Researcher: The surface this binder covers on lactoylglutathione lyase takes in one side of a helix, the loop after it and a few residues on and around nearby strands. The minibinder, 94 residues long, lays three strands across it.

Target sequence: MVNGVHAMLYSRDADATRAFFRDILGWRGVDAGEGWVICAMPPSELASHPTEDRTSTEIYLMCDDIGRTLKELEGKGVKVVRPVADRGWGLAAGIEVPGFGEMGLYEPRHPTAIG

Starting binder sequence: GKKKETEILIDIKKKNNKLSGFVYLAEYDEEGDYDYSIYYFESDEKDLDNFAKKLVDYVVSSEEFSKFGISKELLKEFVDKAKNSPYGENFILN

A model of the two together, with the target as the first chain:
Amino acid sequence: MVNGVHAMLYSRDADATRAFFRDILGWRGVDAGEGWVICAMPPSELASHPTEDRTSTEIYLMCDDIGRTLKELEGKGVKVVRPVADRGWGLAAGIEVPGFGEMGLYEPRHPTAIG
Amino acid sequence: GKKKETEILIDIKKKNNKLSGFVYLAEYDEEGDYDYSIYYFESDEKDLDNFAKKLVDYVVSSEEFSKFGISKELLKEFVDKAKNSPYGENFILN
Repeated sequence: MVNGVHAMLYSRDADATRAFFRDILGWRGVDAGEGWVICAMPPSELASHPTEDRTSTEIYLMCDDIGRTLKELEGKGVKVVRPVADRGWGLAAGIEVPGFGEMGLYEPRHPTAIG
Repeated sequence: GKKKETEILIDIKKKNNKLSGFVYLAEYDEEGDYDYSIYYFESDEKDLDNFAKKLVDYVVSSEEFSKFGISKELLKEFVDKAKNSPYGENFILN
């Protein structure tokens, strides 16, 4: 049966994107050859939301405290590119991921599957 | 002068016998460009009113704070409203 998820980010600078997750976020990684770093993701959850438009996939990074997290990321040179807002389901912002672009980051204000 | 909109988000929490305060200030110009400041402050202070005063003092001590055109008195008013909110508060100034 399905026992894992492998998420792929297509970026304009794959080395910079890989370094962001490994070095800025501190995720554990393995080198699958010639700098193809694959990171273990922290616990994750999947949700489905209705759309009348094209089907799509979106990744939000999650944190326990967006204020502390954004302050720490700022100290590591990470920019906020979509302002912090209360979305009802959480406090959310967009951060710049080098080589990739904006990625969502939020502190959930909903029950979570990952505890 | 330029027309500016300032958004203020304030979130005050209690967790693990500590109080923490998050203040996010964003200022937009007429072209939609924006500048922002992030304030995060933790304290062993147990009294919520005393914590609110410390948070205000922390934020206003920053040189960046003066850029947003917010008085200390107004910030205190916003913090006082937010301290009792479980989900934070958002304020908009034009």

Modeller: All the structures and binding outcomes here are computed, not measured. Each mutant is compared with the parent sequence, meaning the best design up to that point.

Researcher: Binder K13, on the first strand, forms salt bridges with target D65 and E107 and lies near the like charge of R109. With K13G, is predicted binding tightened or loosened?

Modeller: Loosened, by the look of it. Glycine makes no lasting contact, and binder L9 slips off target L91. Binder K15 picks up a salt bridge to target D65, but that apparently cannot replace a lysine reaching both acids.

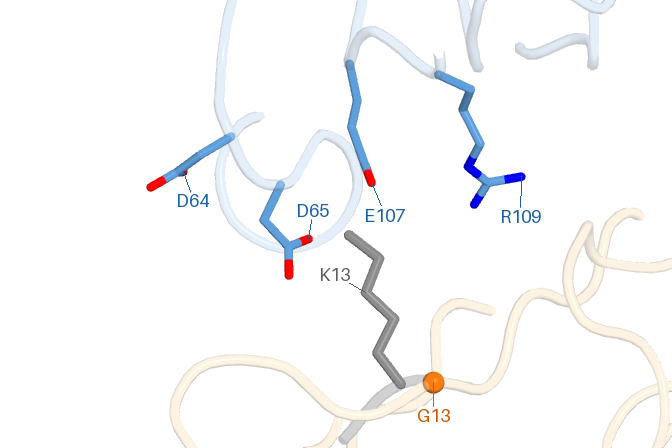
K13G beside target D64, D65, E107 and R109, with the old side chain in gray, the new residue in orange and target residues in blue. Dashes in these pictures mark polar contacts in a single prediction; the text counts only contacts that most of the models share.

Researcher: Binder Y24, on the second strand, rests against P83 and V84 in the target's loop. True or false: Y24Q would outperform the parent sequence.

Modeller: False, it is predicted to underperform. Glutamine still touches both residues and adds a hydrogen bond to the target's V84 backbone, but binder L9 loses target A85 and L91, and binder Y28 loses target P83. A flexible amide probably covers this nonpolar patch less well than a ring.

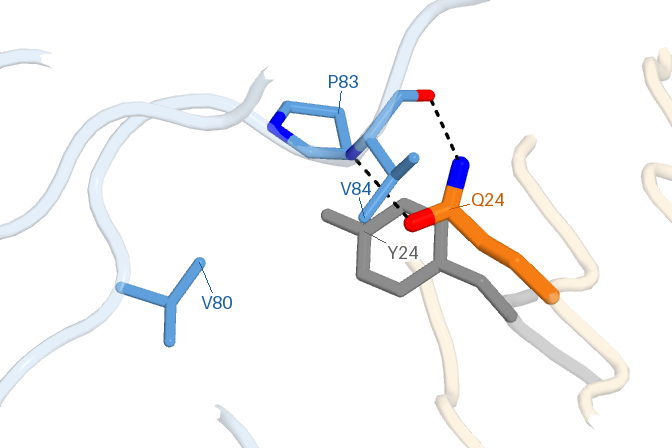
Y24Q with target V80, P83 and V84.

Researcher: Does Y24F, which keeps the ring that meets target P83 and V84 but drops its hydroxyl, make the binder stick better?

Modeller: Yes, it improves predicted binding, and this mutant becomes the parent sequence. F24 now reaches target V80 too. Binder A26 settles against target P83, and binder Y34 adds hydrogen bonds to the target backbone at V81 and R82, though binder Y87 loses its backbone bond to target R109. The bare ring likely nests better among these nonpolar side chains.

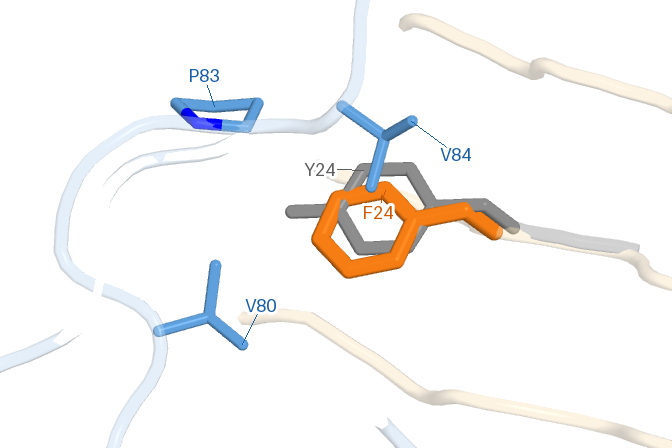
Y24F with target V80, P83 and V84.

Researcher: Binder E7, on the first strand, only grazes target P83. Is E7V predicted to bind more strongly?

Modeller: No, it appears comparable, so E7 stays. Valine finds no steady partner, which suggests the position is too peripheral for a nonpolar side chain to help.

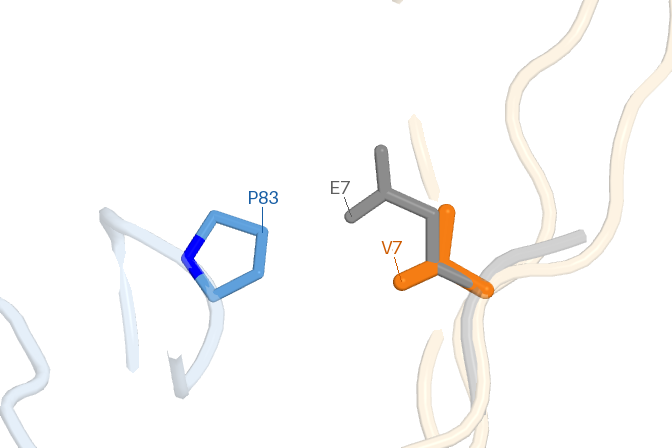
E7V near target P83.

Researcher: Binder K15, on the same strand, sits near the like charge of target R68. Does K15R tighten or loosen the modelled binding?

Modeller: Seemingly neither, and it is not kept. Arginine forms salt bridges with target D64 and D65 and leans on D65, yet remains near R68. Exposed salt bridges compete with water, which, with the lingering repulsion, may explain the tie.

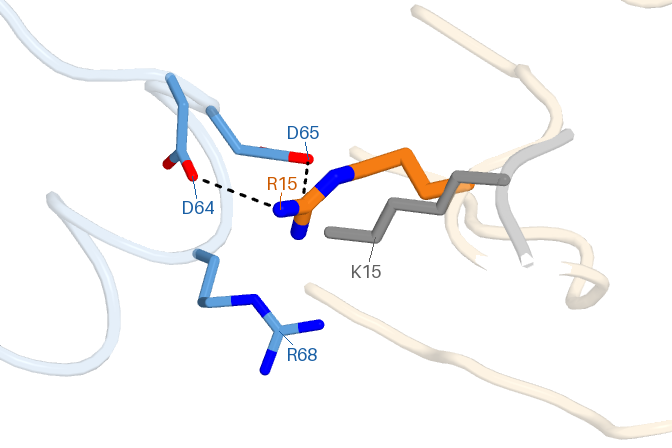
K15R with target D64, D65 and R68.

Researcher: Binder Y58, in the first helix, has no consistent contact with the target. True or false: Y58F would bind better than the parent sequence.

Modeller: False, the two are predicted to tie, and Y58 remains. Phenylalanine makes no steady contact either, so the hydroxyl presumably matters little to the interface.

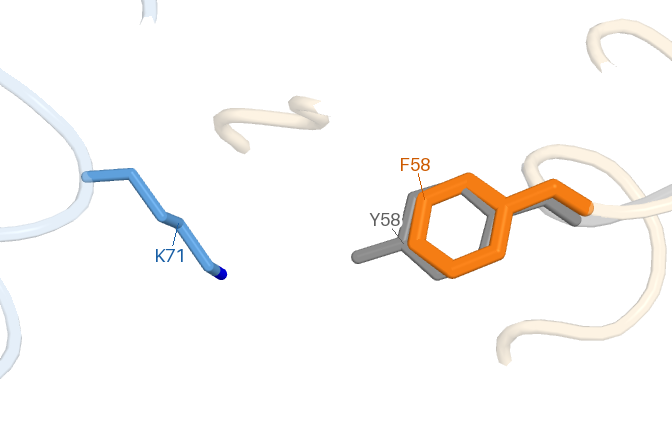
Y58F with target K71.

Researcher: Binder F22, on the second strand, lies against I66 and G67 of the target's helix and V84 of its loop. Does F22V improve the binder's grip?

Modeller: No, it makes predicted binding far worse. The binder can no longer be placed reliably, so there are no new contacts to describe. Glycine leaves room on a helix surface for a flat ring, and valine is probably too short to span from there to the loop.

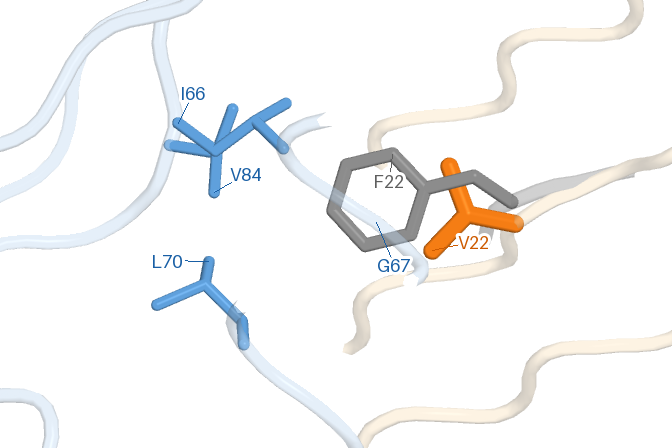
F22V with target I66, G67, L70 and V84.

Researcher: Binder F24 sits among target V80, P83 and V84. Is F24L predicted to bind more strongly?

Modeller: No, it appears to bind much more weakly, and no dependable arrangement of the complex emerges. Leucine is also nonpolar, so the ring's size and flatness seem to matter as well.

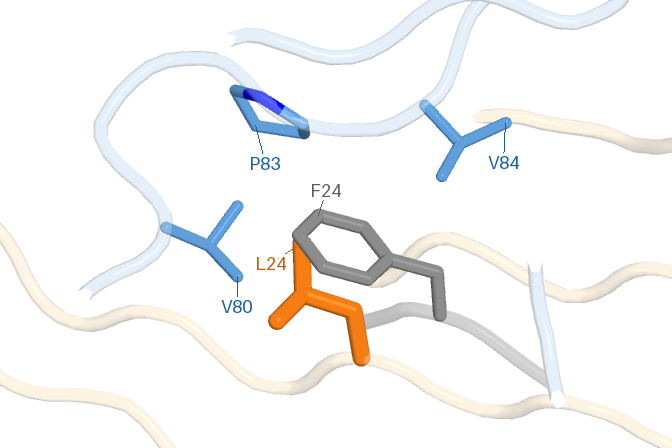
F24L with target V80, P83 and V84.

Researcher: F24H puts a different ring where phenylalanine meets target V80, P83 and V84. Is binding tightened or loosened?

Modeller: Greatly loosened, by the look of the prediction, and the binder's placement is again uncertain. Histidine is flat but smaller and polar, likely a poor match for valines and proline.

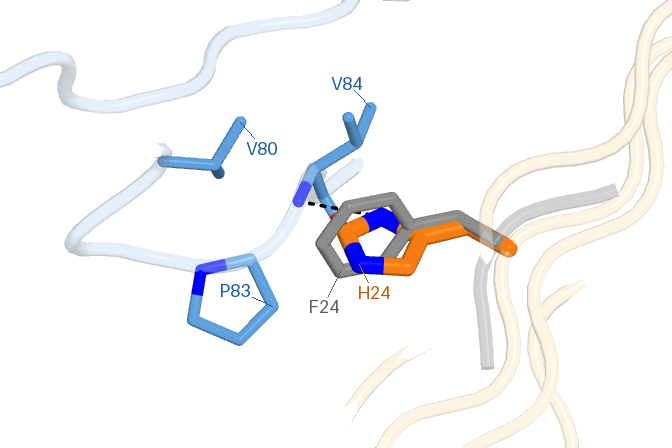
F24H with target V80, P83 and V84.

Researcher: Binder Y28, further along the second strand, just brushes target P83. True or false: Y28I would outperform the parent sequence.

Modeller: False, a tie is expected, so Y28 stays. Isoleucine has no stable contact, binder A26 comes off target P83, and binder K15 gains a salt bridge to target D64. This ring seems to contribute little.

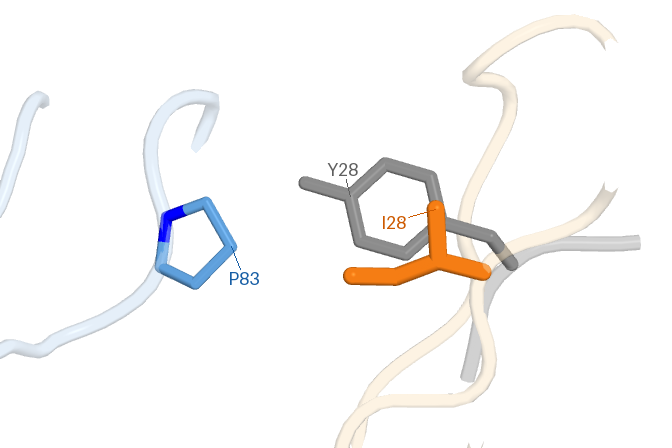
Y28I near target P83.

Researcher: Binder Y40, on the third strand, lies along target G67, R68 and K71 and hydrogen bonds to D65 and R68. Does Y40S make the binder stick better?

Modeller: No, it makes predicted binding worse. Serine only skims target G67 and R68, although the backbone of binder G88 gains a hydrogen bond to target D86. Serine keeps a hydroxyl, but probably lacks the reach and breadth to cover the helix.

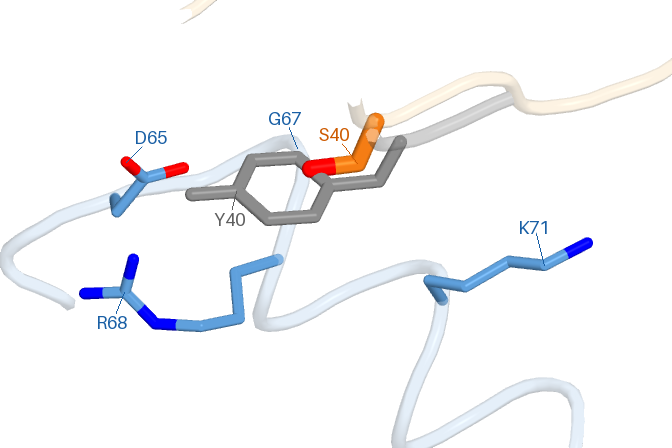
Y40S with target D65, G67, R68 and K71.

Researcher: Binder L9, on the first strand, nestles against target V84, A85 and L91. Is L9P predicted to bind more strongly?

Modeller: No, it appears to bind more weakly. Proline keeps only target V84, and binder D11 and A26 lose target L91 and P83 respectively. New contacts from binder Y87 to target R109 and binder N90 to target D86 do not compensate. Proline has less reach and no backbone NH, so it may also distort the strand.

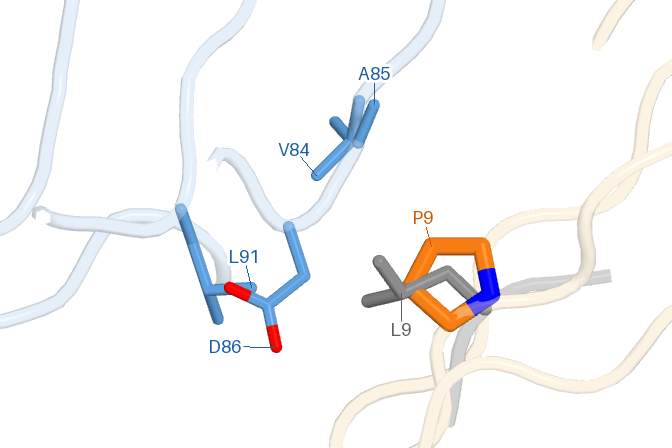
L9P with target V84, A85, D86 and L91.

Researcher: Back at binder F24, which touches target V80, P83 and V84, does F24I tighten or loosen binding?

Modeller: It loosens predicted binding sharply. Isoleucine holds only target V84, binder F22 loses that same valine, and binder Y34 loses its bond to the target's R82 backbone, though polar contacts appear elsewhere. Taken with the tyrosine, glutamine, leucine and histidine versions, this suggests the patch prefers a six-membered aromatic ring, ideally with no polar group.

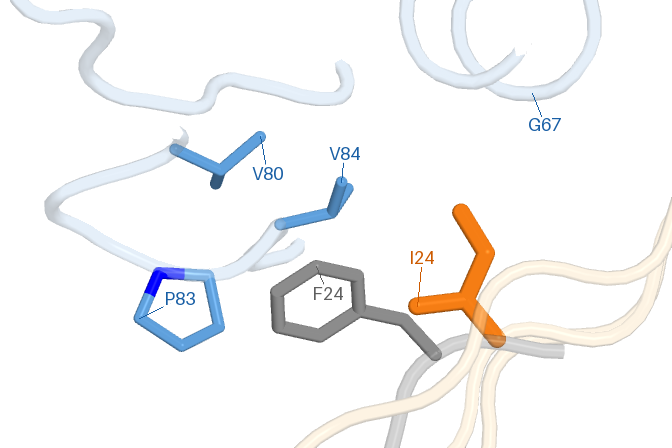
F24I with target G67, V80, P83 and V84.

Researcher: Binder Y36, on the third strand, touches target V80 and hydrogen bonds to its backbone. True or false: Y36F would outperform the parent sequence.

Modeller: False, it is predicted to underperform by a wide margin. The ring touches target V80 and P83, but the hydrogen bond is gone. Binder F24 also loses target V80, and binder L9 loses target V84. The hydroxyl plausibly pins the loop in position for the surrounding packing.

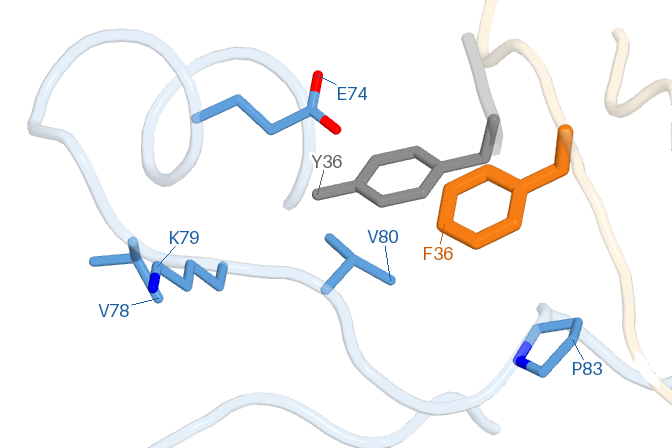
Y36F with target E74, V78, K79, V80 and P83.

Researcher: Binder Y34, on that strand too, rests on target V81 and P83 and hydrogen bonds to the backbone of V80, V81 and R82. Does Y34F make the binder stick better?

Modeller: Yes, it improves predicted binding, and the swap joins Y24F in the parent sequence. The hydrogen bonds disappear, but the ring now lies along target V80, V81, R82 and P83. Those bonds may have barely repaid the cost of stripping water from the hydroxyl, making broader packing the better trade.

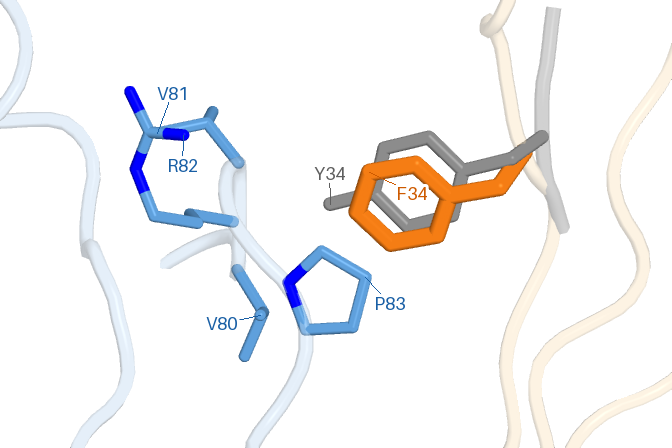
Y34F with target V80, V81, R82 and P83.

Researcher: Binder D11, on the first strand, touches target L91 and forms a salt bridge with R109, near the like charge of E107. Is D11L predicted to bind more strongly?

Modeller: No, it appears to bind far more weakly. Leucine hardly reaches target L91, and the binder shifts: its F22 and F24 lose target V84 and V80 and meet R68 and G67 on the helix. The salt bridge probably helps keep the sheet aligned.

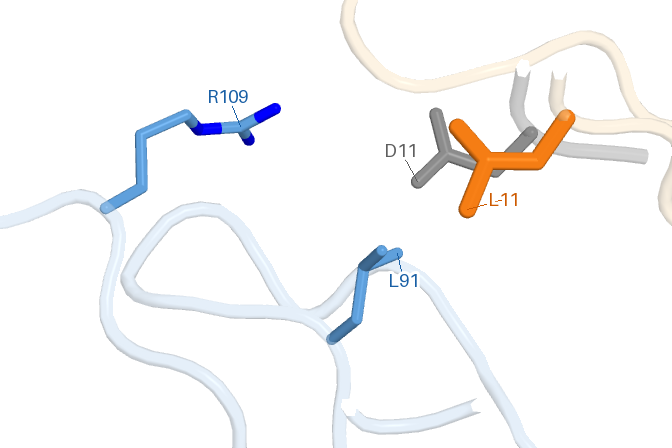
D11L with target L91 and R109.

Researcher: Y36N replaces the binder tyrosine that touches target V80 and bonds to its backbone. Is binding tightened or loosened?

Modeller: Much loosened, according to the prediction. Asparagine hydrogen bonds to target E74 instead of V80, and binder I38 and Y40 each lose an interaction with target K71. Since phenylalanine also fares badly, the position seems to need both the ring's reach and the hydroxyl at its tip.

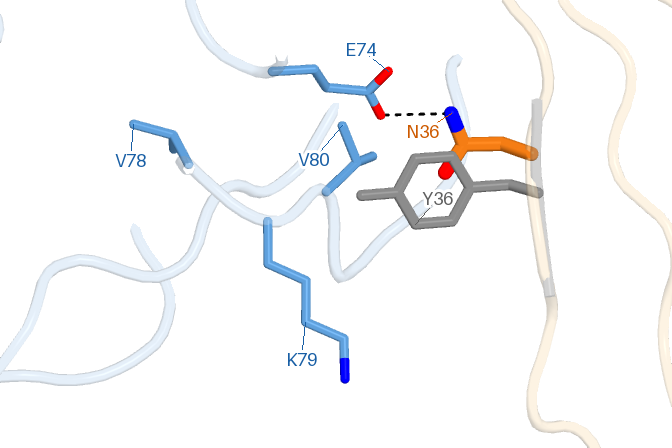
Y36N with target E74, V78, K79 and V80.

Researcher: Binder E64, in the second helix, makes no lasting target contact. True or false: E64K would outperform the parent sequence.

Modeller: False, they are predicted to tie, and E64 stays. Lysine finds no partner either, so the charge reversal is presumably too distant to matter.

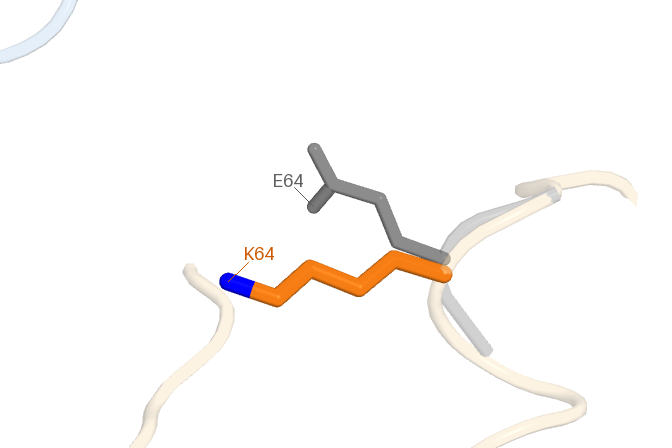
E64K, with no target residue close enough to be drawn.

Researcher: Which design comes out best overall?

Modeller: Y24F/Y34F, which is predicted to bind far better than the starting design, with a confidently modelled interface.

Its sequence: GKKKETEILIDIKKKNNKLSGFVFLAEYDEEGDFDYSIYYFESDEKDLDNFAKKLVDYVVSSEEFSKFGISKELLKEFVDKAKNSPYGENFILN

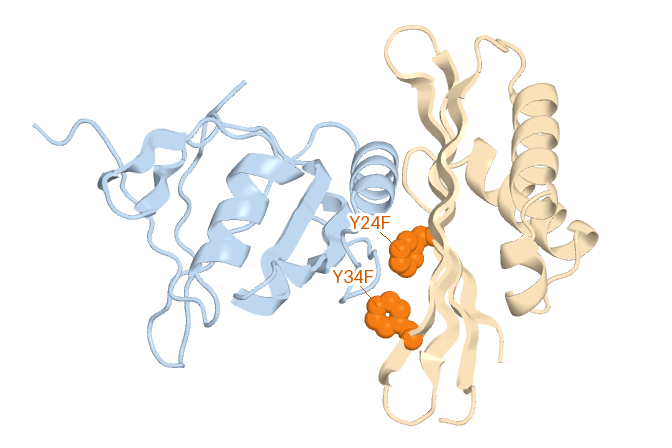
The whole final complex, with the target in pale blue, the binder in pale orange and the Y24F/Y34F side chains as orange spheres.

Researcher: What does this target want from a binder?

Modeller: The predictions favor a sheet with an aromatic centre. Phenylalanines at binder positions 24 and 34 cover the target's loop from V80 to V84, binder F22 spans helix and loop, and binder Y40 lies along the helix. Binder L9 extends the nonpolar cover to target L91. Binder position 36 favors tyrosine, bonded to the target's V80 backbone, so each hydroxyl needs its own judgment: removing it helps at 24 and 34 but is very costly at 36.

At the edge, the predictions favor complementary charges, with binder D11 facing target R109 and binder K13 facing target D65 and E107. They argue against breaking those pairs, putting proline at binder position 9, or replacing the central rings with smaller aliphatic or polar side chains. The swaps at binder positions 7, 15, 28, 58 and 64 leave predicted binding about where it is.